The chemical problem at this site is how to cover exposed leucine and valine side chains while also accommodating the glutamates, aspartates and arginines around them. Burying hydrocarbon is generally favorable, but taking water away from a charge is costly unless a polar partner replaces it. The surface is mostly helical and belongs to a DNA-binding GntR family transcriptional regulator from Bosea. The binder is a 118-residue nanobody (VHH).

Target sequence: MTVDIAGSDTRQLRQLVRSRNDVIFEIVRDRICLREYDEGHVIHETALATEFRVSRTPIRQVLQRLVYEQLAETRNGVGTIVSYVGPQSADMLRFRIGLTRLIADLIPLQLPSTLGSDYARLQALAGLLKPESSLKEAWDVWRTHHEVRNALIGDEALRQMDDTIFFRTARSWIDWLKREPMAMHALLVEEIAAVVGQATALSAPELFRLHATHLERMLARYGAQDSK

Starting nanobody: QVQLVESGGGLVQAGGSLRLSCVVSGSIVGSNYLGWYRQAPGKQRELVAAINSSGNTNYVDSVKGRFTISKDNAKKTVYLQMNSLKPEDTADYFCNLLAYSFSREDVWGQGTQVTVSS

Backbone model:
Amino acid sequence: MTVDIAGSDTRQLRQLVRSRNDVIFEIVRDRICLREYDEGHVIHETALATEFRVSRTPIRQVLQRLVYEQLAETRNGVGTIVSYVGPQSADMLRFRIGLTRLIADLIPLQLPSTLGSDYARLQALAGLLKPESSLKEAWDVWRTHHEVRNALIGDEALRQMDDTIFFRTARSWIDWLKREPMAMHALLVEEIAAVVGQATALSAPELFRLHATHLERMLARYGAQDSK
Amino acid sequence: QVQLVESGGGLVQAGGSLRLSCVVSGSIVGSNYLGWYRQAPGKQRELVAAINSSGNTNYVDSVKGRFTISKDNAKKTVYLQMNSLKPEDTADYFCNLLAYSFSREDVWGQGTQVTVSS
């Protein structure tokens, strides 16, 4: 087995094992984002511990992380509840757009050698979407595309800010997907196809500027009904 | 901890058929998006077909109409039926997950060799 491997094989050799808590966290986070746990929903420690067949300690750690990341909040006498997005959701989307453009100004020009294979996978994943596809199938494309872009950010603090704001604004995106699923599928495919069509010409800053432009178009089309 | 075991490769004459199998074992978290990839000598691995949890499929142009991806959930197996094989289809064939969260665990099996003679 040689150690002189093309860039994609390096990822295989450095595979990281995710902890049980990380897996549980991601599942519960996605339930919040998909509105399976809607705003104000009480997240019960004992129910989750039973479901995942773990003690209450790892569940408590997951809930504390959700609170820290502002997807949930502690309420005296009630426990942990799903946070409210509130009437300021359009402002958070505008903030996310601005952050995305600022990230473009801060990241290096070069793309990793693995980006082409990541986008080929994304294009295939998006091409599987049909009118009858579930919200989760479209969410998986949207979240996966975020993860590919987020990995381009070198600074850990900036990467965490980008990740946090993505998940905090996810419920607005899911609401748009529920209203017009075919149009939202088309927008997902359009963004990915634009990157694939320009893959040899784009820099990492340009990928982030393209995404910011796509977010602006979504907000303009769907966000006009917000109370601002 | 996902394990993927490919089988069904071999030597076949042009115009012939083969059916590849990918047995999936272990725990899969999130979506079950699977694809067949191939790698010819000296070339990069490329996706040729994909299937999602709902059974929807997607193919690259070079194999459309000749290859069919399918699955059997009871056997935890994904198949690639390859018809009208051409020498250009000669490669090592691999199955793997598509979604980025799953591909961060990037586990490749040994693959299965397909050789198409003229």
């Amino acid at each position: 087995m040689t150690v002189d491997i093309a860039g994609s094989d390096t990822r295989q050799l450095r595979q990281l094992v995710r902890s049980r808590n990380d897996v549980i966290f991601e599942i519960v986070r996605d339930r919040i984002c998909l509105r399976e746990y809607d705003e104000g929903h009480v997240i019960h420690e004992t129910a989750l511990a039973t479901e995942f067949r773990v003690s209450r300690t790892p569940i408590r750690q997951v809930l504390q992380r959700l609170v820290y990341e502002q997807l949930a909040e502690t309420r005296n006498g009630v426990g942990t509840i799903v946070s409210y997005v509130g009437p300021q959701s359009a402002d958070m989307l505008r903030f996310r757009i601005g952050l995305t453009r600022l990230i473009a100004d801060l990241i290096p020009l070069q793309l990793p050698s693995t980006l082409g294979s990541d986008y080929a996978r994304l294009q295939a994943l998006a091409g599987l979407l049909k009118p009858e596809s579930s919200l989760k199938e479209a969410w998986d494309v949207w979240r996966t595309h975020h993860e590919v872009r987020n990995a381009l950010i070198g600074d850990e603090a900036l990467r965490q800010m980008d990740d946090t704001i993505f998940f905090r604004t996810a419920r607005s995106w899911i609401d748009w997907l529920k209203r017009e699923p075919m149009a939202m599928h088309a927008l997902l495919v359009e963004e990915i196809a634009a990157v694939v069509g320009q893959a040899t010409a784009l820099s990492a800053p340009e990928l982030f500027r393209l995404h910011a432009t796509h977010l602006e178009r979504m907000l303009a089309r769907y966000g006009a009904q917000d109370s601002k | 901890q996902v394990q993927l075991v490919e089988s069904g490769g071999g030597l076949v004459q042009a115009g012939g058929s083969l059916r590849l199998s990918c047995v999936v074992s272990g725990s899969i978290v999130g979506s079950n998006y699977l694809g067949w990839y191939r790698q010819a000598p000296g070339k990069q691995r490329e996706l040729v077909a994909a299937i999602n949890s709902s059974g929807n499929t997607n193919y690259v142009d070079s194999v459309k109409g000749r290859f069919t991806i399918s699955k059997d959930n009871a056997k935890k197996t994904v198949y690639l039926q390859m018809n009208s094989l051409k020498p250009e289809d000669t490669a090592d064939y691999f199955c793997n997950l598509l979604a980025y969260s799953f591909s961060r665990e990037d586990v490749w099996g040994q693959g299965t060799q397909v050789t198409v003679s003229s």

All structures and binding effects here are predicted by computer, and none is measured at the bench. Numbering runs sequentially along each chain, without an antibody scheme. Mutations are always in the binder, and each variant is built on and compared with the reference, meaning the best design so far.

The first variant combines p.Ser54Tyr and p.Asp106Ser. In the starting design, CDR2 Ser54 hydrogen-bonds to target Glu137, and CDR3 Asp106 forms salt bridges with target Arg11 and Arg121. The prediction is that these mutations may make the binder less potent. No reliable binding geometry emerges, so lost polar pairing is only a plausible explanation.

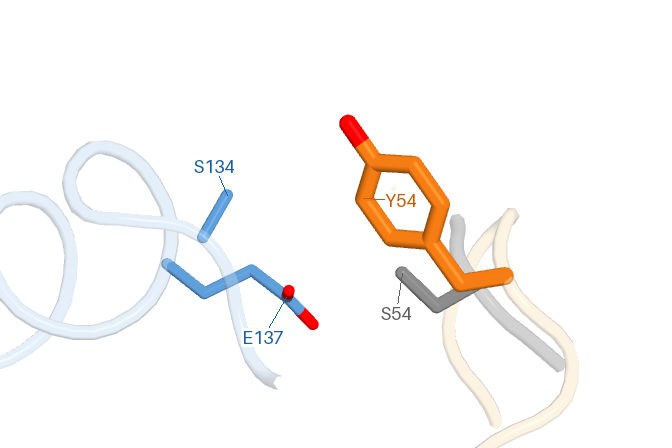
The p.Ser54Tyr mutation beside target Ser134 and Glu137, with the old side chain gray, the new one orange and target residues blue. Here and below, any dashes link polar atoms that lie close in one sampled model; the text goes by what most predictions agree on, which may be fewer bonds.

Next come p.Tyr33Arg, p.Ile51Leu and p.Asn56Ile. CDR1 Tyr33 rests against target Leu125 and hydrogen-bonds to target Asp140. In CDR2, Ile51 grazes target Leu128, while Asn56 hydrogen-bonds to that leucine's backbone and lies against target Lys130. This variant is predicted to engage the target far less strongly than the reference. Its placement is uncertain, though removing both an aromatic ring and a hydrogen-bonding amide could be costly.

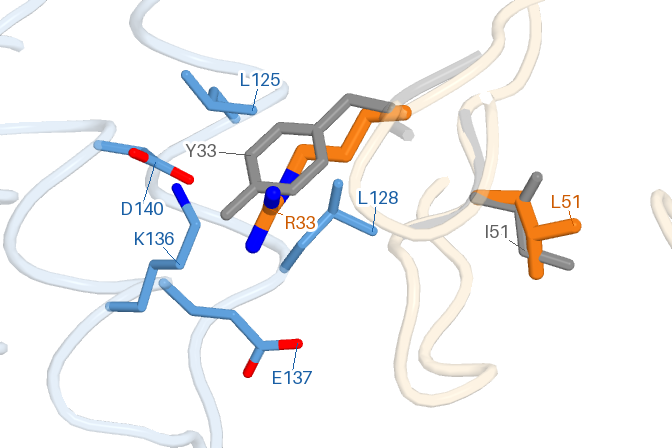
The p.Tyr33Arg and p.Ile51Leu mutations, overlaid on the earlier design's pose, near target Leu125, Leu128 and Asp140.

The set p.Tyr33Gln, p.Ile51Asp and p.Asn52Ser revisits that tyrosine and isoleucine, along with CDR2 Asn52, which leans on target Leu128. The computed effect on binding is roughly neutral, and the reference stays. Gln33 keeps the hydrogen bond to target Asp140, Ser52 still meets target Leu128, and Asp51 has no stable partner. As the binder shifts, its Tyr100 settles against target Arg121, perhaps offsetting the loss of Asp106's salt bridge to that arginine.

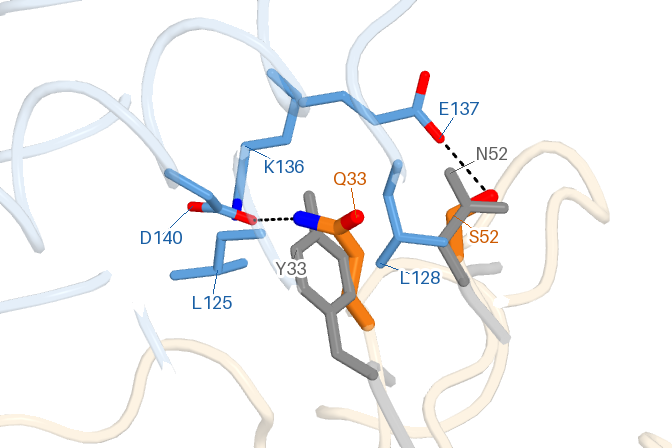
The p.Tyr33Gln and p.Asn52Ser mutations with target Leu125, Leu128 and Asp140.

With p.Ser31Tyr and p.Ser101Thr, the changes fall on light contacts: CDR1 Ser31 brushes target Lys136 and Asp140, and CDR3 Ser101 brushes target Arg143 and Glu147. Carrying both, the binder is expected to attach much less firmly. Crowding by the larger side chains is possible, but there is no dependable structure to show it.

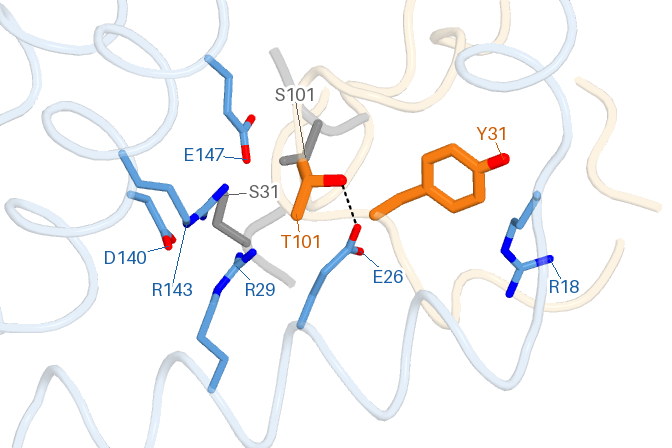
The p.Ser101Thr and p.Ser31Tyr mutations with target Asp140, Arg143 and Glu147.

In CDR3, p.Tyr100Ile and p.Phe102Tyr replace aromatics that make no consistent target contact. If they are introduced, binding is predicted to improve, so this becomes the reference. In a shifted pose, Tyr102 lies against target Glu26 and Ile27 and hydrogen-bonds to target Asp30, while Ile100 skims target Arg143, Thr144 and Glu147. The new hydroxyl may help seat the ring, although neither mutation is tested alone.

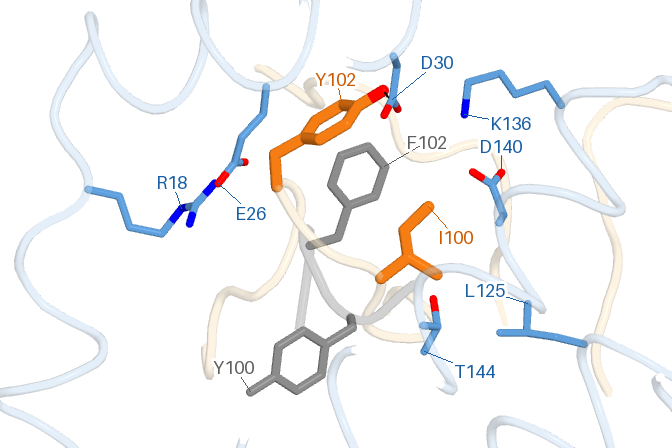
The p.Phe102Tyr and p.Tyr100Ile mutations near target Glu26, Asp30 and Thr144, with the old binder overlaid on the new pose.

Now take p.Tyr33Asp with p.Asn58Thr. Tyr33 at this stage covers target Leu125, Leu128, Glu137 and Asp140, and CDR2 Asn58 meets target Gly127 and Leu128. Of the two designs, the reference is the better predicted binder. Asp33 retains only target Leu125, Thr58 meets target Ala124 and Leu128, and the binder moves, gaining a backbone hydrogen bond from its Leu97 to target Arg121. A short carboxylate probably suits this greasy, acidic patch poorly.

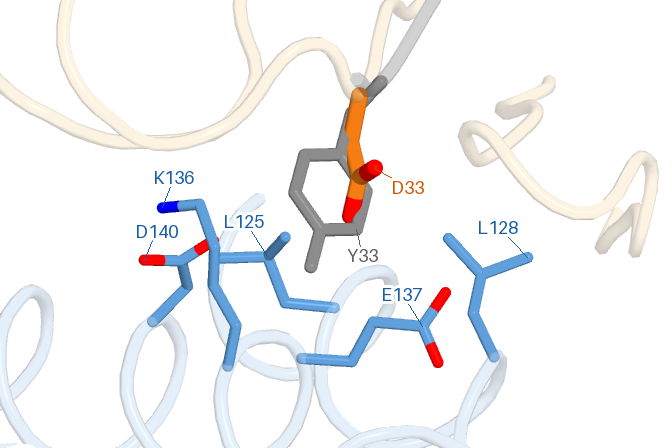
The p.Tyr33Asp mutation with target Leu125, Leu128, Glu137 and Asp140.

Another pair, p.Val29Ser and p.Asn58Ala, changes the same asparagine and CDR1 Val29, which nestles against target Val23 and Ile27. As modelled, it may leave the binder far less potent. The pose moves, Ser29 has no lasting contact, and Ala58 keeps only target Leu128. Reduced packing at separate parts of the site is a likely cause.

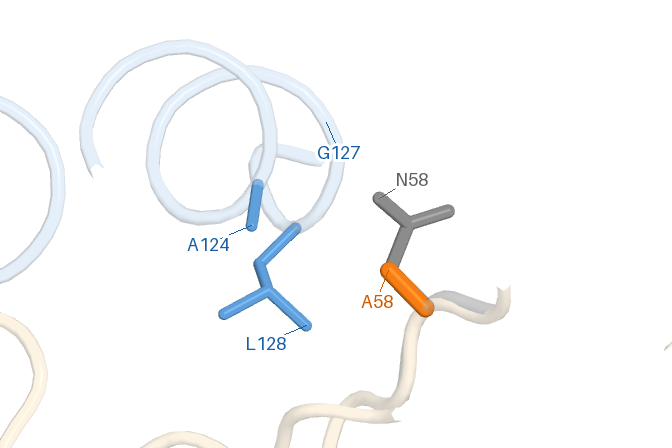
The p.Asn58Ala mutation near target Ala124, Gly127 and Leu128, with the old binder overlaid on the new pose.

The combination p.Tyr33Phe and p.Asn52Ser removes the hydroxyl from Tyr33, the partner of target Asp140, and shortens Asn52, which touches target Leu128 and hydrogen-bonds to target Glu137. This variant is computed to engage the target more strongly and becomes the reference. Phe33 loses the hydrogen bond but keeps its packing and adds target Val141. Ser52 still bonds to target Glu137, now joined by the backbones of binder Ser53 and Ser54, and the backbone of binder Leu98 bonds to target Arg121. Together, the smaller side chains may let the loops settle closer.

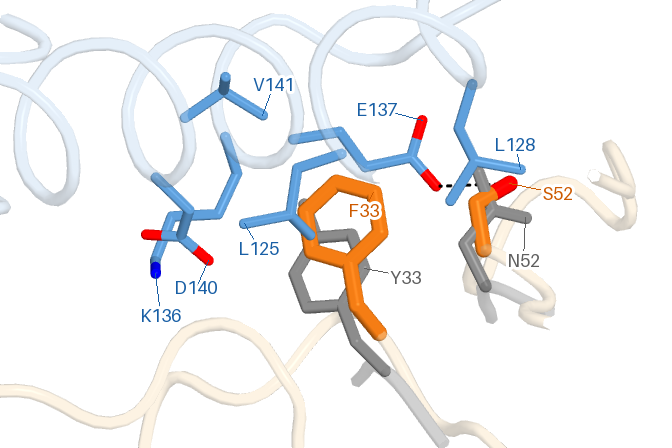
The p.Tyr33Phe and p.Asn52Ser mutations with target Leu125, Leu128, Glu137 and Val141.

Consider p.Asn32Asp with p.Asn56Lys. CDR1 Asn32 touches target Glu137 and hydrogen-bonds to target Asp140, while Asn56 holds the backbone of target Leu128. The pair is a large predicted setback for binding. Asp32 disengages, and Lys56 forms a salt bridge with target Glu132 in an altered pose. That exposed charge pair apparently cannot replace the contacts given up.

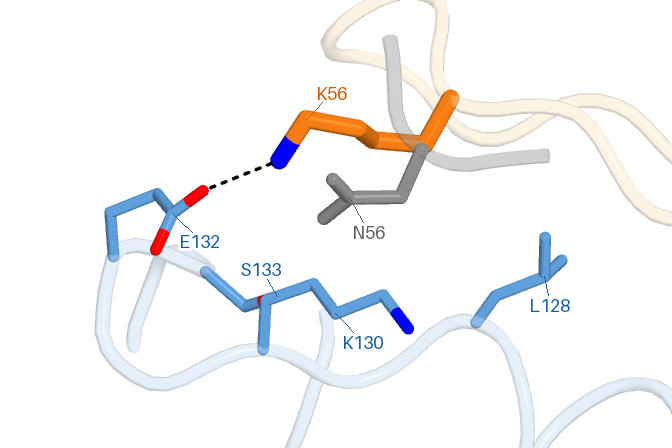
The p.Asn56Lys mutation with target Leu128, Lys130 and Glu132.

The mutations p.Ser52Glu, p.Ser54Ile and p.Leu98Val replace serines bonded to target Glu137 and a CDR3 leucine resting on target Leu125. Carrying them, the binder is expected to hold far less firmly. It cannot be placed with confidence, but trading hydroxyls for an acid and a hydrocarbon beside a glutamate is plausibly unfavorable.

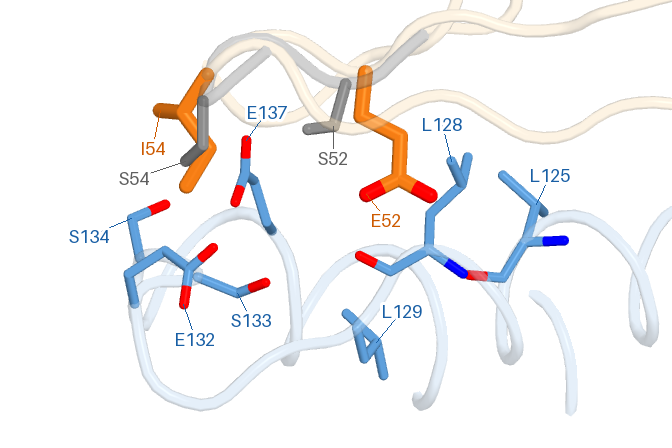
The p.Ser52Glu and p.Ser54Ile mutations, overlaid on the earlier design's pose, near target Leu128, Ser133 and Glu137.

That leucine changes again in p.Leu98Asp with p.Ala99Trp, where the original Ala99 only grazes target Asp140, Arg143 and Thr144. If both go in, predicted binding weakens. Yet Asp98 forms a salt bridge with target Arg121, and Trp99 spreads across target Asp118, Arg121, Leu122, Thr144 and Val148. The shifted binder loses the hydrogen bond from its Ser101 to target Glu26, but the contacts do not clearly explain the result.

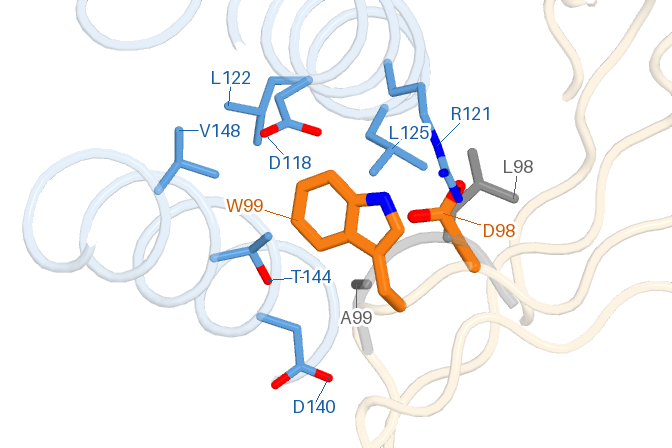
The p.Ala99Trp and p.Leu98Asp mutations with target Arg121, Leu122, Leu125 and Val148.

In p.Asn32Arg, p.Leu98Tyr and p.Ser101Tyr, larger residues replace those contacting target Asp140, Leu125 and Glu26, respectively. Between this variant and the reference, the prediction favors the reference by a wide margin. Tyr101 gains hydrogen bonds to target Asp30 and Lys136, but Arg32 finds no stable partner, Tyr98 leaves target Leu125, and binder Phe33 loses target Val141. The added bulk may displace the binder from the hydrophobic patch.

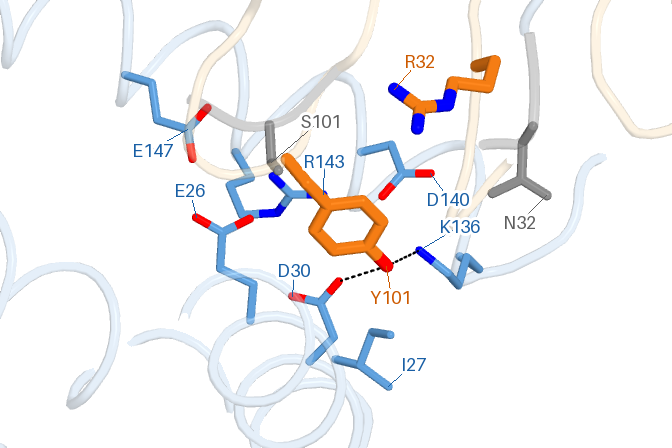
The p.Ser101Tyr and p.Asn32Arg mutations with target Glu26, Asp30, Lys136 and Asp140.

Next, p.Phe33Val and p.Ala50Asp alter the ring spanning target Leu125, Leu128 and Val141 and a CDR2 alanine just reaching target Leu128. The computation suggests they may make the binder much less potent. No trustworthy pose results. Valine probably lacks the ring's reach, and aspartate would put a charge beside a leucine.

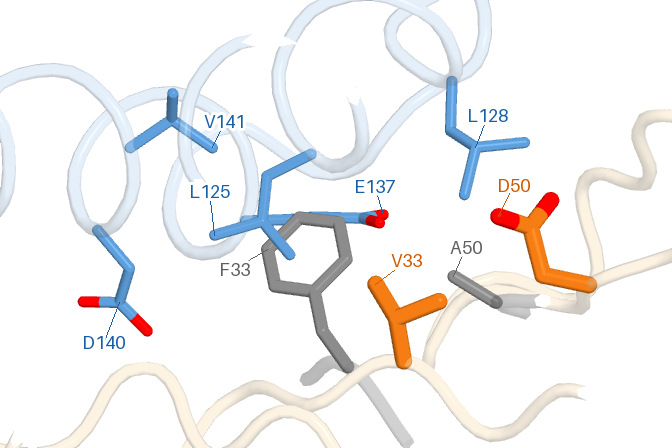
The p.Phe33Val and p.Ala50Asp mutations with target Leu125, Leu128 and Val141.

The trio p.Ala50Tyr, p.Ser54Gly and p.Ile100Ala changes that same alanine, a serine bonded to target Glu137, and an isoleucine skimming target Glu147. The variant is predicted to engage far less strongly. Tyr50 covers target Ala124 and Leu128, and the Ala100 backbone bonds to target Thr144, while Gly54 keeps only its backbone bond to target Glu137. The missing hydroxyl and a looser loop may contribute, though the size of the drop is unexplained.

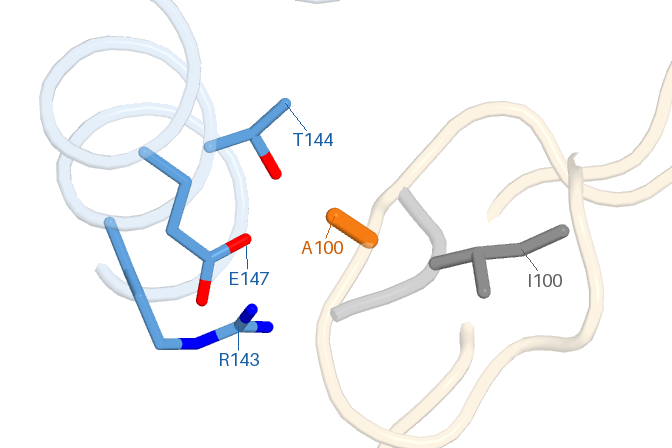
The p.Ile100Ala mutation with target Arg143, Thr144 and Glu147.

Serines are the subject of p.Ser52Val, p.Ser53Asp and p.Ser103Gly. The first two hydrogen-bond to target Glu137, and CDR3 Ser103 bonds to target Glu26 and touches target Asp22. This is a major setback for modelled binding. Val52 and Asp53 touch target Glu137 without bonding to it, and Gly103 merely brushes target Arg18. Despite new contacts elsewhere, removing donors from these carboxylates and adding a nearby negative charge probably costs too much.

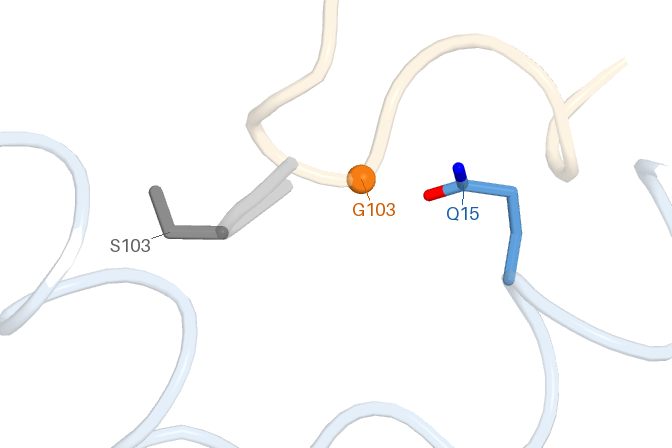
The p.Ser103Gly mutation near target Gln15, with the old binder overlaid on the new pose.

With p.Val29Asn and p.Ser101Gly, the residues replaced are the valine on target Val23 and Ile27 and a serine bonded to target Glu26. If these are introduced, binding is expected to weaken. Both new residues make only glancing contacts, and binder Leu98 loses its backbone bond to target Arg121. As with serine earlier, a polar residue seems a poor substitute for Val29.

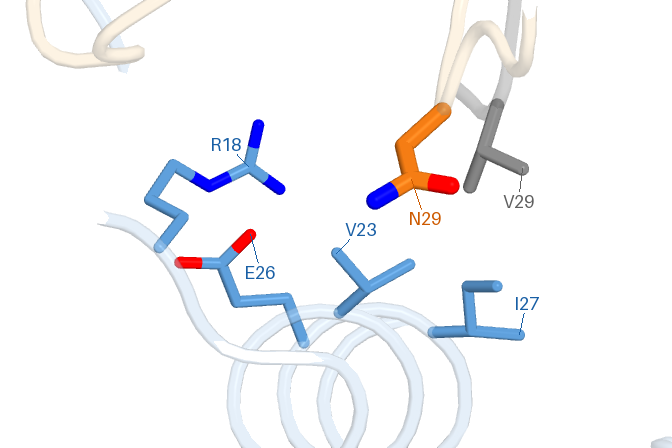
The p.Val29Asn mutation with target Val23, Glu26 and Ile27.

Then there is p.Asn32Asp with p.Leu34Met and p.Ala99Val. Asn32 bonds to target Asp140, CDR1 Leu34 has no regular target contact, and Ala99 sits lightly against target Asp140, Arg143 and Thr144. Once they are introduced, predicted binding improves, and all three are kept. Val99 rests on target Leu125 and Asp140. Asp32 and Met34 make no steady contact, but binder Ser31 now bonds to target Asp140 through backbone and side chain, while binder Ser53 loses its side-chain bond to target Glu137. Modest filling at position 99 may help, though no mutation is isolated. Since p.Asn32Asp also appears in a much weaker predicted binder, its companions evidently matter.

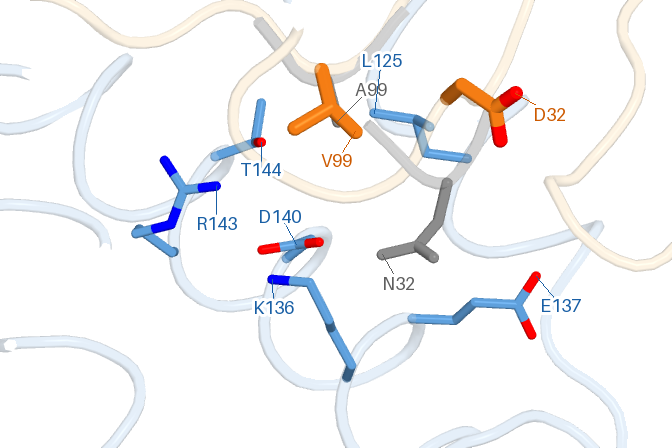
The p.Ala99Val and p.Asn32Asp mutations with target Leu125, Glu137 and Asp140.

This variant is the best overall, with a confidently modelled interface and far better predicted binding than the start. It carries p.Asn32Asp, p.Tyr33Phe, p.Leu34Met, p.Asn52Ser, p.Ala99Val, p.Tyr100Ile and p.Phe102Tyr.

Final nanobody: QVQLVESGGGLVQAGGSLRLSCVVSGSIVGSDFMGWYRQAPGKQRELVAAISSSGNTNYVDSVKGRFTISKDNAKKTVYLQMNSLKPEDTADYFCNLLVISYSREDVWGQGTQVTVSS

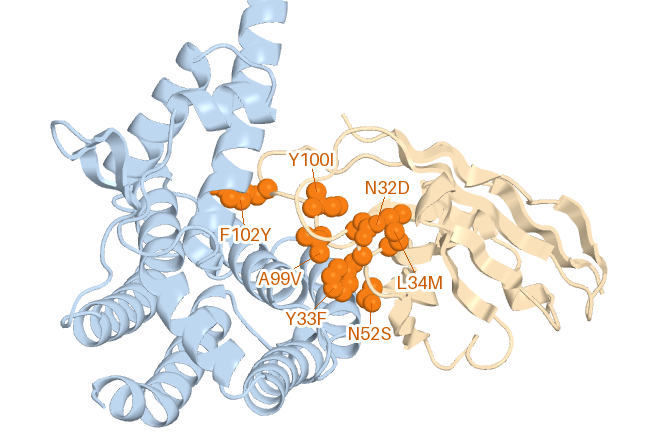
The whole final complex, with the target pale blue, the binder pale orange and side chains that differ from the start as orange spheres.

For this target, the predictions favor a moderately sized hydrophobic center: binder Phe33 over target Leu125, Leu128 and Val141, binder Leu98 and Val99 against target Leu125, and a separate nonpolar contact from binder Val29 to target Val23. Around it they favor small, neutral hydrogen-bond donors. The binder's serines at 52 to 54 sit by target Leu128 and Glu137, its Ser31 serves target Asp140, and its Ser101 and Ser103 serve target Glu26. Binder Asn56 and Asn58 line the edge near target Lys130 and Leu128. Binder Tyr102 ends up against target Glu147, so its earlier bond to target Asp30 looks dispensable.

Because the mutations come in groups, the warnings are inferences. The predictions disfavor charges at binder positions 33, 52 and 53, polar replacements for Val29, loss of the Ser54 hydroxyl, and bulky aromatics at 31, 50, 98, 99 or 101, even where they add contacts.